The target is an ABM domain-containing protein from Rhodobacterales.

Target sequence: MTEAVIIELQPLPGQYTRLAVLVKQMVEQVREYPGCLQADTLLAPDRNEIAIFQRWETAEAFSDYLIWRSKQEDFAQLHTLLAAEPGFKSFALGTGA

Starting antibody Fv, with the heavy chain (HC) and light chain (LC) each numbered sequentially: VH: EVQLVQSGAEVKKPGSSVKVSCKASGGNFRKYYISWVRQAPGQGLEWMGGILLRYDAENYAQKFQGRVTITADESTSTAYMELSSLRSEDTAVYYCARRRTGGAKSFGVSWGQGTLVTVSS VL: NFMLTQPHSVSESPGKTVTISCTRSSGSIYSSSVYWYQQRPGSAPTTVIYRNDKRPSGVPDRFSGSIDSSSNSASLTISGLKTEDEADYYCQSLDYSRLAEVFGGGTKLTVL

A model of the two together, with the target as the first chain:
């Protein structure tokens, strides 16, 4: 059964564009990670917010990705651009999805 | 058949270290995530950390950060958990647990038989 | 950081139904998946529910899991209780922001 996840990112003041570029690169990588079905960047510059929508074959595949990502240099770089820790919200896909 | 076989019981003095092994049989060793969970006498399960074997990527519970080291040896299909600076409160049964990674349909967590570590003067 | 709270013990007669709750202290129960483990005395735990409501192969369909947003909790329901169901039961969830596995305190089920 698939899991859908929204990852919410709050940029530090002045860091929106830099964060958006880094996230785009990370999203391109996650699309190739085993078990990833979809990954999209969601932009809300008026709210100073970036989110990532991801779909995964299983919750465990997403957890594995996060463990792997946590060891990468871009993960450390990501945290230097954030005002808060990333938020995570999991969803089941709706009917007809 | 998939089995996790752990090393035998140990008695340790305060201040020393213990290294528990967890040998996996069956399946491709690198396709698994192995976590370590302990259970003090009469108490519940407490997660200590784990390792994603494909990348040797470990993560640790904050409580054990700096005292626990999780490693693996693919050539022997064995994972290890080492806990240092032992105290009497570390007396517990230590379990390894294994789940499949990579979006596979594997569903459950397989548990080792447990290793009793007793810390006493 | 969040905690998962379970009742310390529950009891019920053979053939009846019992429900064990697992309440999340902060953040939504929907933020990550919930797993349930059975541990018989002297034995290692085994998985009875994964990803909220799924049963591994070999687990009887009288075991079921559910999530309730209004109480911010997960539940394990065991119908048609058998004496072999007497065990400790633990819920578990993942804290993705800290990459941590969080266990509930455990529930002792007595089948009388």
């Amino acid at each position: 059964m698939t899991e859908a996840v929204i990852i919410e990112l709050q940029p530090l003041p002045g860091q929106y564009t830099r964060l958006a570029v880094l996230v785009k690169q990370m999203v391109e990588q996650v699309r190739e990670y085993p078990g990833c079905l979809q990954a999209d960047t969601l932009l809300a510059p008026d709210r100073n917010e970036i989110a990532i929508f991801q779909r995964w074959e299983t919750a465990e595949a997403f957890s594995d990705y996060l463990i792997w990502r946590s060891k990468q240099e871009d993960f450390a770089q990501l945290h230097t651009l954030l005002a808060a820790e990333p938020g995570f919200k999991s969803f089941a896909l709706g009917t007809g999805a | 058949e998939v089995q996790l076989v752990q090393s035998g019981a140990e008695v340790k003095k305060p201040g020393s270290s213990v290294k528990v092994s967890c040998k996996a049989s069956g399946g491709n060793f690198r396709k698994y995530y192995i976590s370590w969970v302990r259970q003090a006498p009469g108490q519940g399960l407490e997660w200590m950390g784990g390792i994603l074997l494909r990348y040797d990527a470990e993560n640790y519970a904050q409580k054990f950060q700096g005292r626990v080291t999780i490693t693996a040896d693919e050539s022997t299909s064995t994972a290890y958990m080492e806990l240092s600076s032992l105290r009497s409160e570390d007396t517990a049964v230590y379990y390894c647990a294994r789940r499949r990674t990579g979006g596979a349909k594997s569903f459950g967590v397989s548990w080792g038989q447990g290793t009793l570590v007793t810390v006493s003067s | 950081n969040f905690m998962l709270t379970q009742p310390h013990s529950v009891s019920e007669s053979p053939g009846k139904t019992v429900t064990i709750s697992c309440t999340r202290s902060s953040g939504s129960i929907y933020s990550s998946s919930v797993y349930w483990y059975q541990q018989r005395p002297g034995s290692a735990p085994t998985t009875v529910i994964y990803r909220n409501d799924k049963r591994p192969s070999g687990v009887p369909d009288r075991f079921s899991g559910s999530i309730d947003s209004s109480s911010n909790s997960a539940s394990l329901t065991i119908s048609g209780l058998k004496t072999e169901d007497e065990a400790d039961y633990y819920c578990q969830s993942l804290d993705y922001s800290r990459l941590a596995e969080v266990f509930g305190g455990g529930t002792k089920l007595t089948v009388l």

All structures and binding effects here are computed predictions, and experiments might show otherwise.

The first mutant carries LC Y96→R in CDR-L3 and is disfavored by the calculation relative to the starting design, the initial template. The tyrosine lies against target F62, L66 and F88 and hydrogen-bonds to target E3. Arginine forms a salt bridge with E3 and hydrogen bonds to target S90 and the A59 backbone, but loses F88. The added polar contacts apparently do not make up for an aromatic ring in this hydrophobic patch.

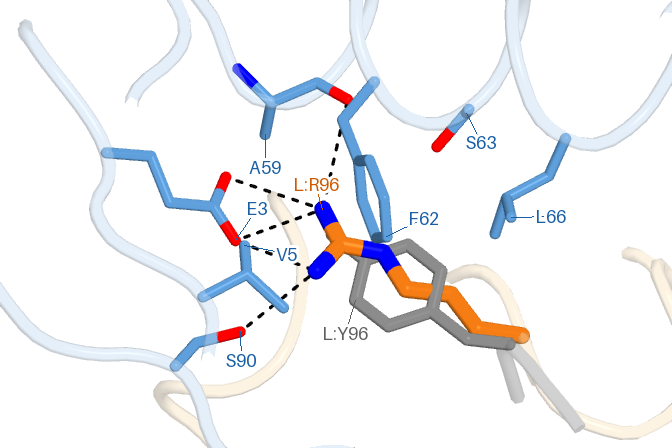
LC Y96→R, with the old side chain gray, the new one orange and target residues, including E3, F62, L66 and S90, blue. In every panel, a dashed line is a polar contact in that particular model; the text counts only contacts that most of the models share.

For HC G103→Y with LC Y30→L and Y96→L, the predicted effect is strongly negative. The mutant cannot be placed reliably on the target, so its contacts are unknown. It removes the ring at LC 96 and adds bulk where CDR-H3 skims target E57 and T58, but no single change can be blamed.

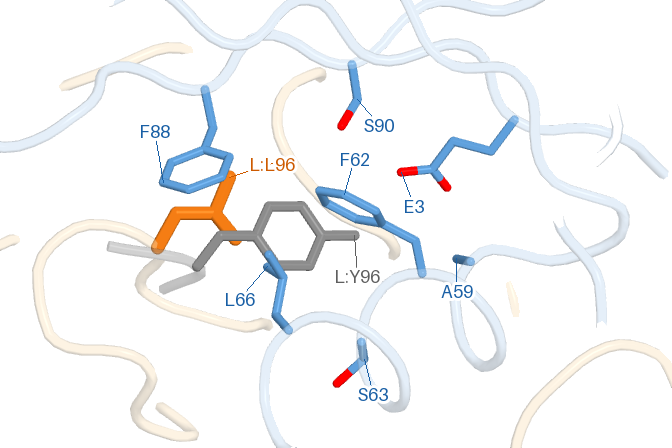
LC Y96→L near target F62, L66 and F88, with the mutant overlaid on the template's pose.

Combining HC A104→G with LC S33→N and L94→H leaves the modelled interface about as good as the template's. The glycine backbone hydrogen-bonds to target E57 and the asparagine to target E60, while histidine, like leucine, only grazes target S63. Losses elsewhere, including the bond from LC Y96 to target E3, may offset these gains. The template is kept.

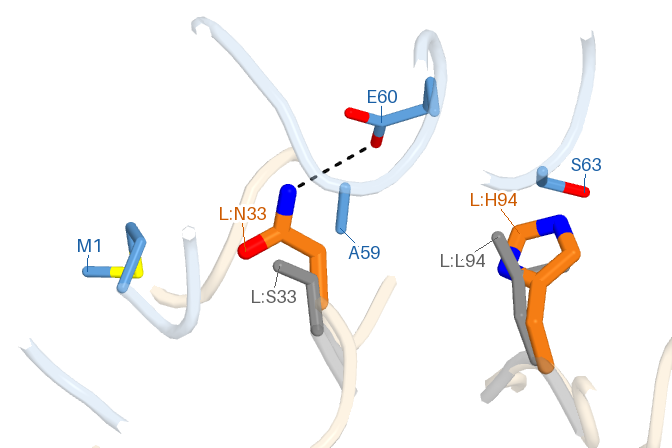
LC S33→N and L94→H near target A59, E60 and S63, with the template overlaid on the mutant's pose.

HC G102→T, in CDR-H3, has an essentially neutral predicted effect and is not retained. The glycine lies at the margin of target P34 and D64, and threonine only brushes P34. CDR-L1 gains hydrogen bonds to the target backbone at F88 and S90, while LC Y35 and R51 lose packing against target E60 and T58, respectively.

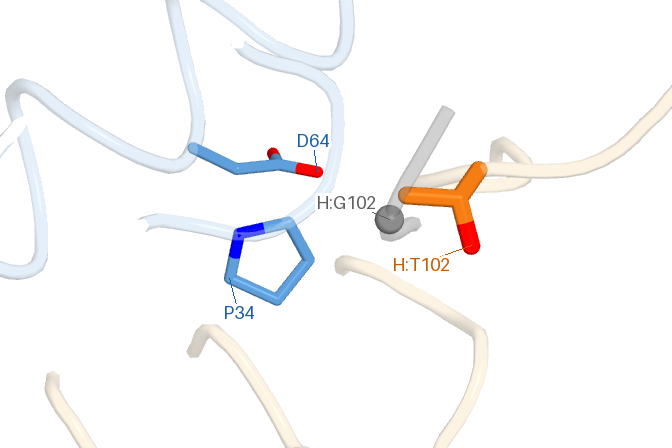
HC G102→T beside target P34 and D64.

With HC L52→W, G102→H and G103→N together, the modelled interface deteriorates sharply. In the template, HC L52 of CDR-H2 rests against the target helix at D64, I67 and W68. No dependable binding geometry emerges for the mutant. All three changes add volume, so crowding is plausible, although their effects are not separated.

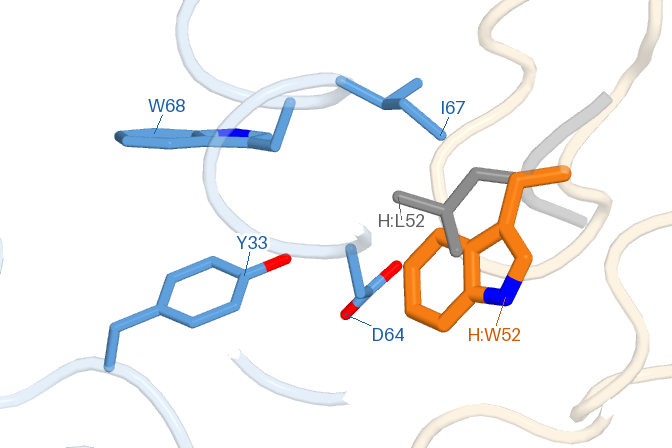
HC L52→W with target Y33, D64, I67 and W68.

A mutant bearing HC E58→R, HC N59→T and LC S32→A is heavily disfavored by the calculation. The template uses the HC E58 backbone to hydrogen-bond to target K71 and HC N59 to contact target I67, while LC S32 is marginal. Arginine could place a repelling charge near K71, but the mutant's position is too uncertain to confirm this.

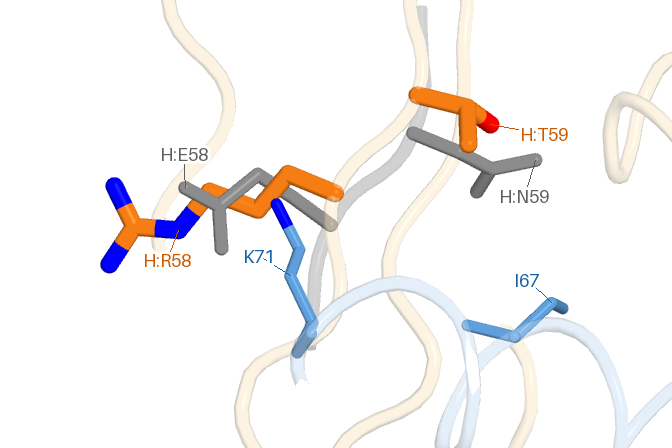
HC E58→R and N59→T near target I67 and K71, with the mutant overlaid on the template's pose.

The predicted effect of HC Y33→M, in CDR-H1, is negative. Both side chains lie against target I67, and no other contact changes, so the contacts do not explain the result. A rigid ring may simply cover the isoleucine better than flexible methionine does.

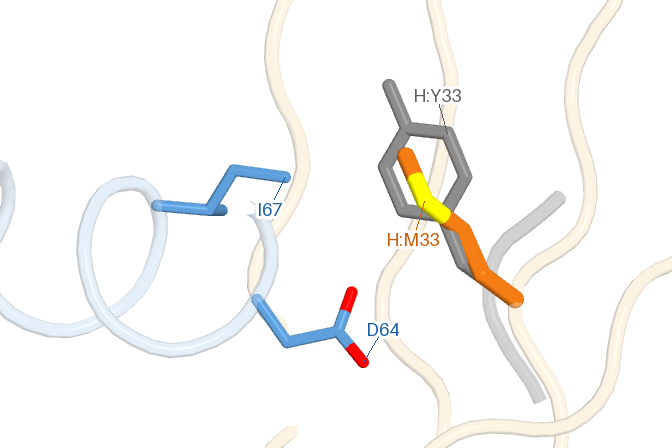
HC Y33→M beside target D64 and I67.

When HC T101→K is introduced in CDR-H3, the modelled interface deteriorates. Threonine sits against target D64, whereas lysine finds no lasting partner despite its complementary charge. LC Y35 also loses its packing against target E60, and LC Y96 its bond to target E3, although LC Y30 gains a backbone bond to target S90. A compact side chain seems to fit here better than a long, charged one.

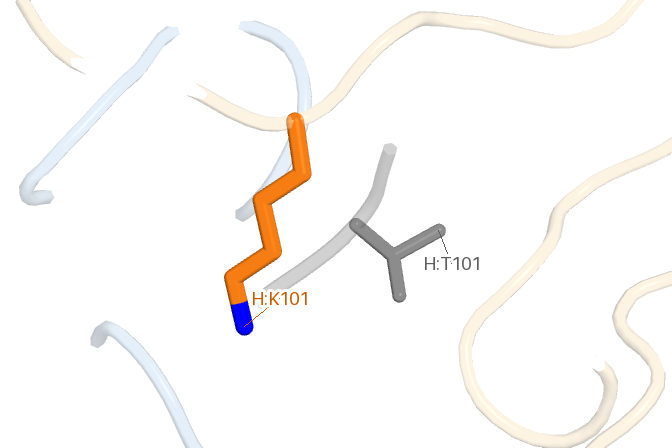
HC T101→K, with no target residue close enough to be drawn.

LC L99→I, in CDR-L3, is favored by the calculation, and this mutant becomes the template. Leucine contacts target L66; isoleucine keeps that contact and also reaches the adjacent I67. The two side chains have the same size, so the benefit probably comes from shape, with a branch nearer the backbone fitting this hydrophobic stretch of helix more closely.

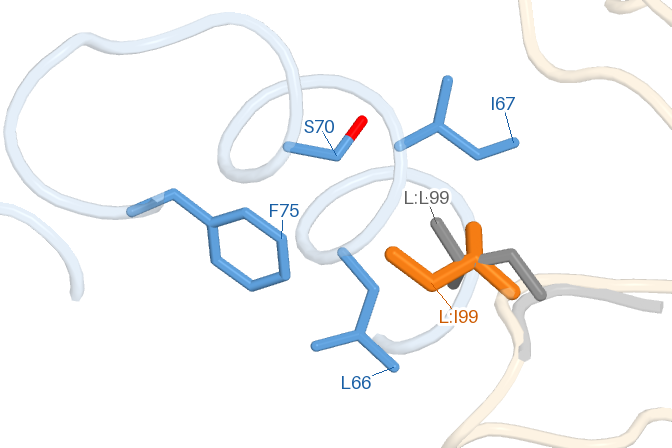
LC L99→I among target L66, I67, S70 and F75.

On the new template, LC Y96→L alone has a negative predicted effect. Leucine still touches target F62 and S63 but gives up L66, F88 and the hydrogen bond to E3. Elsewhere, target E60 loses its salt bridge with LC R51 and gains a hydrogen bond from LC S33, and HC G102 loses a backbone bond to target D64. Both leucine and arginine fail to reach F88, suggesting that the ring's span matters beyond hydrophobicity alone.

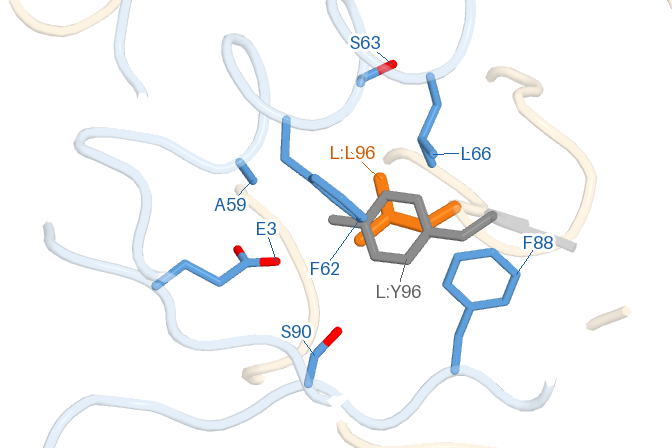
LC Y96→L with target residues including E3, F62, S63, L66 and F88.

The calculation is indifferent to LC D53→N in CDR-L2, and the template stands. Neither residue makes a persistent contact with the target, and the rest of the interface is unaltered. The negative charge at this position appears to matter little.

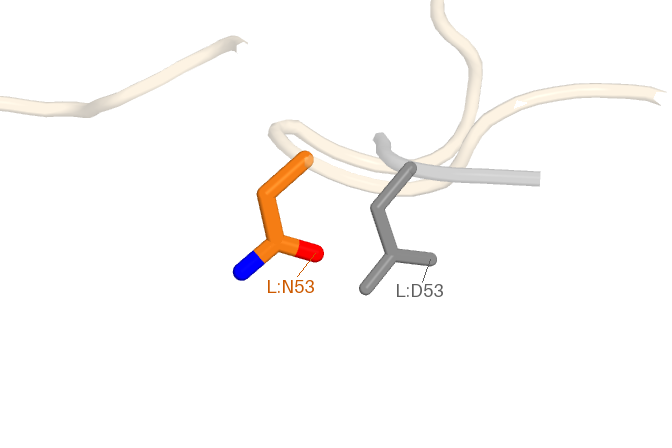
LC D53→N, with no target residue within drawing range.

HC L52→I together with LC Y30→G and Y96→I is strongly disfavored by the calculation. The model settles on no trustworthy arrangement of the complex. The changes put β-branched side chains in place of the leucine facing target D64 and I67 and the tyrosine spanning target F62, L66 and F88, and remove a ring that hardly meets target S90. Their individual shares cannot be assigned from this mutant.

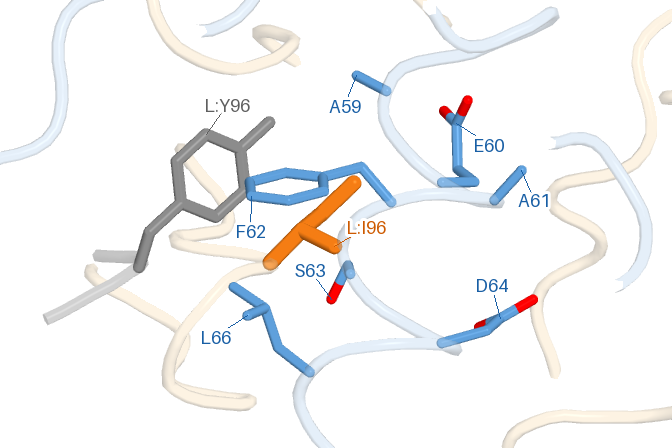
LC Y96→I near target F62, S63 and L66, with the mutant overlaid on the template's pose.

HC Y33→L, HC Y55→W and LC Y30→F jointly cause the modelled interface to deteriorate severely. In the template, HC Y33 covers target I67, and HC Y55 nestles against the target's own Y33 and W68. A larger indole may fit that aromatic pair poorly, and a ring is again lost at HC 33, but without a reliable pose both explanations are tentative.

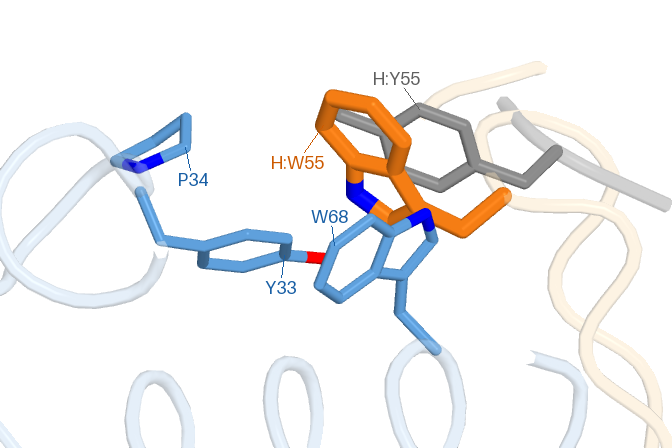
HC Y55→W near target Y33, P34 and W68, with the mutant overlaid on the template's pose.

The set HC A57→M, HC A104→Q and LC S97→M has a large negative predicted effect. The alanines lie at the fringes of the site, HC A57 near target I67 and K71 and HC A104 near target E57 and T58, while LC S97 contacts target F88. Longer side chains may lack room at one or more of these places, though the mutant's placement is unresolved.

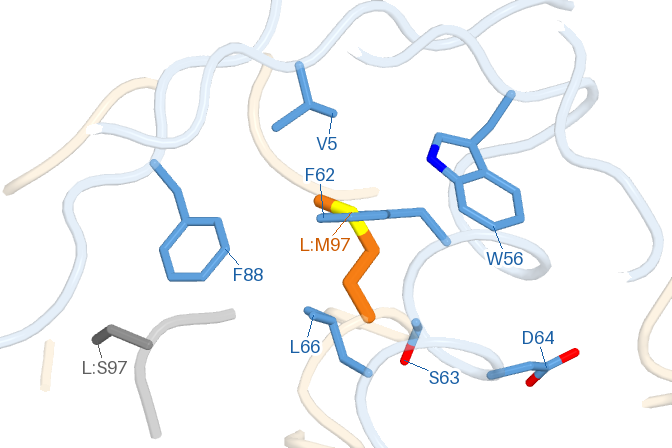
LC S97→M near target F62, L66 and F88, with the mutant overlaid on the template's pose.

With HC L53→P, HC S106→K and LC L94→F, the modelled interface improves, and all three changes enter the template. Neither HC position engages the target steadily before or after. At LC 94 in CDR-L3, leucine scarcely reaches target S63, whereas phenylalanine presses against both S63 and I67. HC G102 loses its backbone bond to target D64. The added aromatic packing is the most visible explanation, but indirect effects of proline on loop shape, or of lysine near an acidic surface, cannot be excluded.

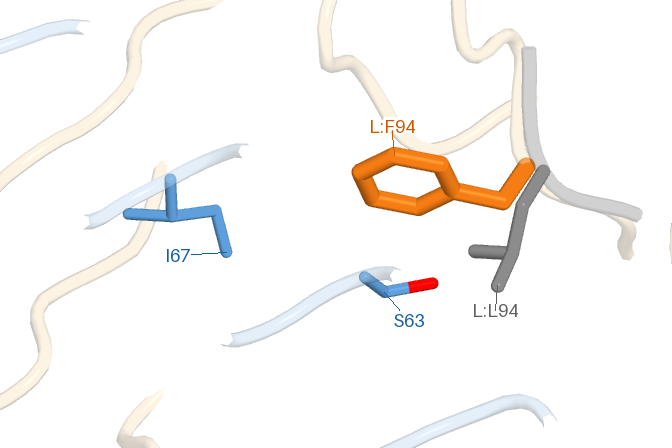
LC L94→F beside target S63 and I67.

HC G103→N on its own is neither favored nor disfavored by the calculation and is not adopted. Where glycine makes only glancing contacts, asparagine rests against target E57, and the bond from HC G102 to target D64 returns. The position seems to accept a modest side chain in this template without benefiting from it.

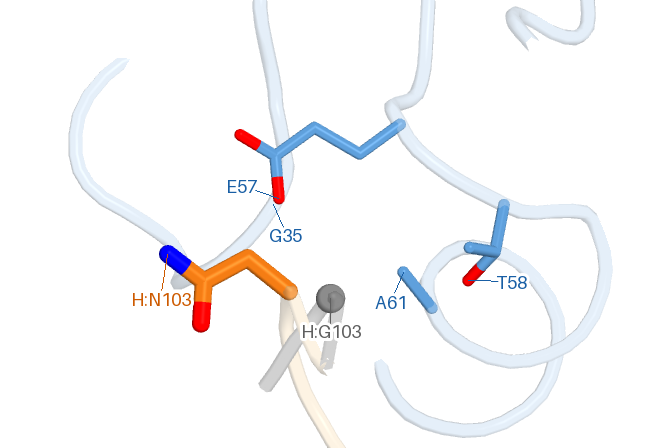
HC G103→N among target G35, E57, T58 and A61.

For LC R98→P in CDR-L3, the predicted effect is strongly negative. Neither residue holds a steady target contact, but nearby residues shift: LC F94 trades target S63 for E60, and LC I99 loses a contact with target F75. Backbone bonds gained by HC E58 and G102 do not compensate. Proline may distort the loop that presents LC F94, Y96 and I99, and the lost positive charge could also contribute.

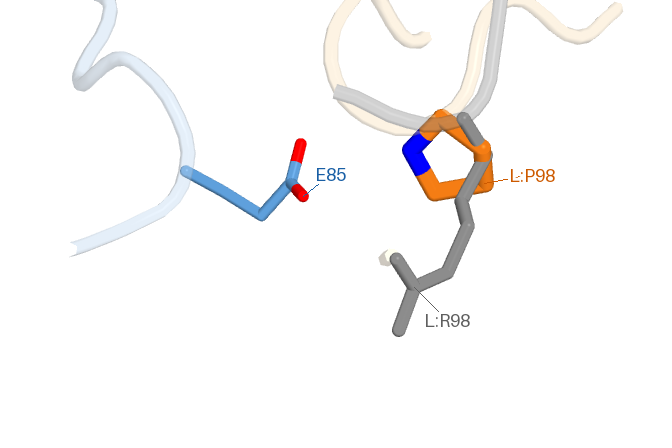
LC R98→P with target E85.

LC Y30→G, in CDR-L1, is favored by the calculation and joins the template. The tyrosine only skirts target S90, and glycine has no stable contact. Elsewhere, LC S33 gains a hydrogen bond to target E60 and the HC G102 backbone one to target D64. Each bond also appears in disfavored mutants, so neither is a sufficient explanation; removing the ring may let the loops settle more comfortably. The same change was part of a strongly disfavored triple mutant, which shows how little a combination reveals about each member.

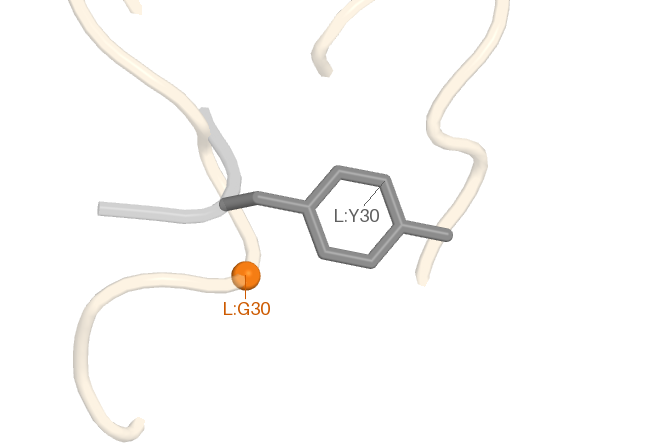
LC Y30→G, with no target residue near enough to be shown.

The best design overall carries HC L53→P and S106→K with LC Y30→G, L94→F and L99→I. It is strongly favored by the calculation over the starting design, and its interface is predicted with confidence.

Final sequence: VH: EVQLVQSGAEVKKPGSSVKVSCKASGGNFRKYYISWVRQAPGQGLEWMGGILPRYDAENYAQKFQGRVTITADESTSTAYMELSSLRSEDTAVYYCARRRTGGAKKFGVSWGQGTLVTVSS VL: NFMLTQPHSVSESPGKTVTISCTRSSGSIGSSSVYWYQQRPGSAPTTVIYRNDKRPSGVPDRFSGSIDSSSNSASLTISGLKTEDEADYYCQSFDYSRIAEVFGGGTKLTVL

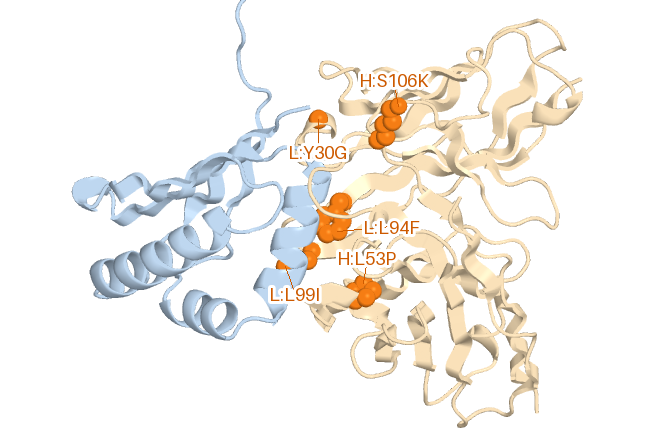
The final complex, with the target pale blue, the binder pale orange and side chains that differ from the start as orange spheres.

The predictions favor a binder that covers the target's hydrophobic surface at F62, L66, I67, F75 and F88 with closely fitted side chains. In CDR-L3, this means tyrosine at LC 96 rather than leucine or arginine, and isoleucine rather than leucine at LC 99. The tyrosine's packing seems more important than its bond to target E3, which the final design lacks. Phenylalanine at LC 94 adds coverage of target S63 and I67, although it is tested only in combination. Tyrosine is preferred to methionine at HC 33, and it surrounds target I67 together with HC L52 and N59, while HC Y55 meets target Y33 and W68.

The target's acidic E60 and D64 are matched in the model by positive charges and hydrogen-bond donors. LC R51 and HC R99 supply the respective salt bridges, supported by LC S33, LC Y35, the HC G102 backbone and a compact threonine at HC 101. HC E58 pairs with target K71. At the periphery, glycine is favored over tyrosine at LC 30.

The predictions argue against proline at LC 98, lysine at HC 101 and the tested non-aromatic replacements at LC 96 and HC 33. They also disfavor the combinations that enlarge several small residues near the interface at once, though the responsible positions remain unidentified. Extra polar contacts alone do not reliably improve predicted binding.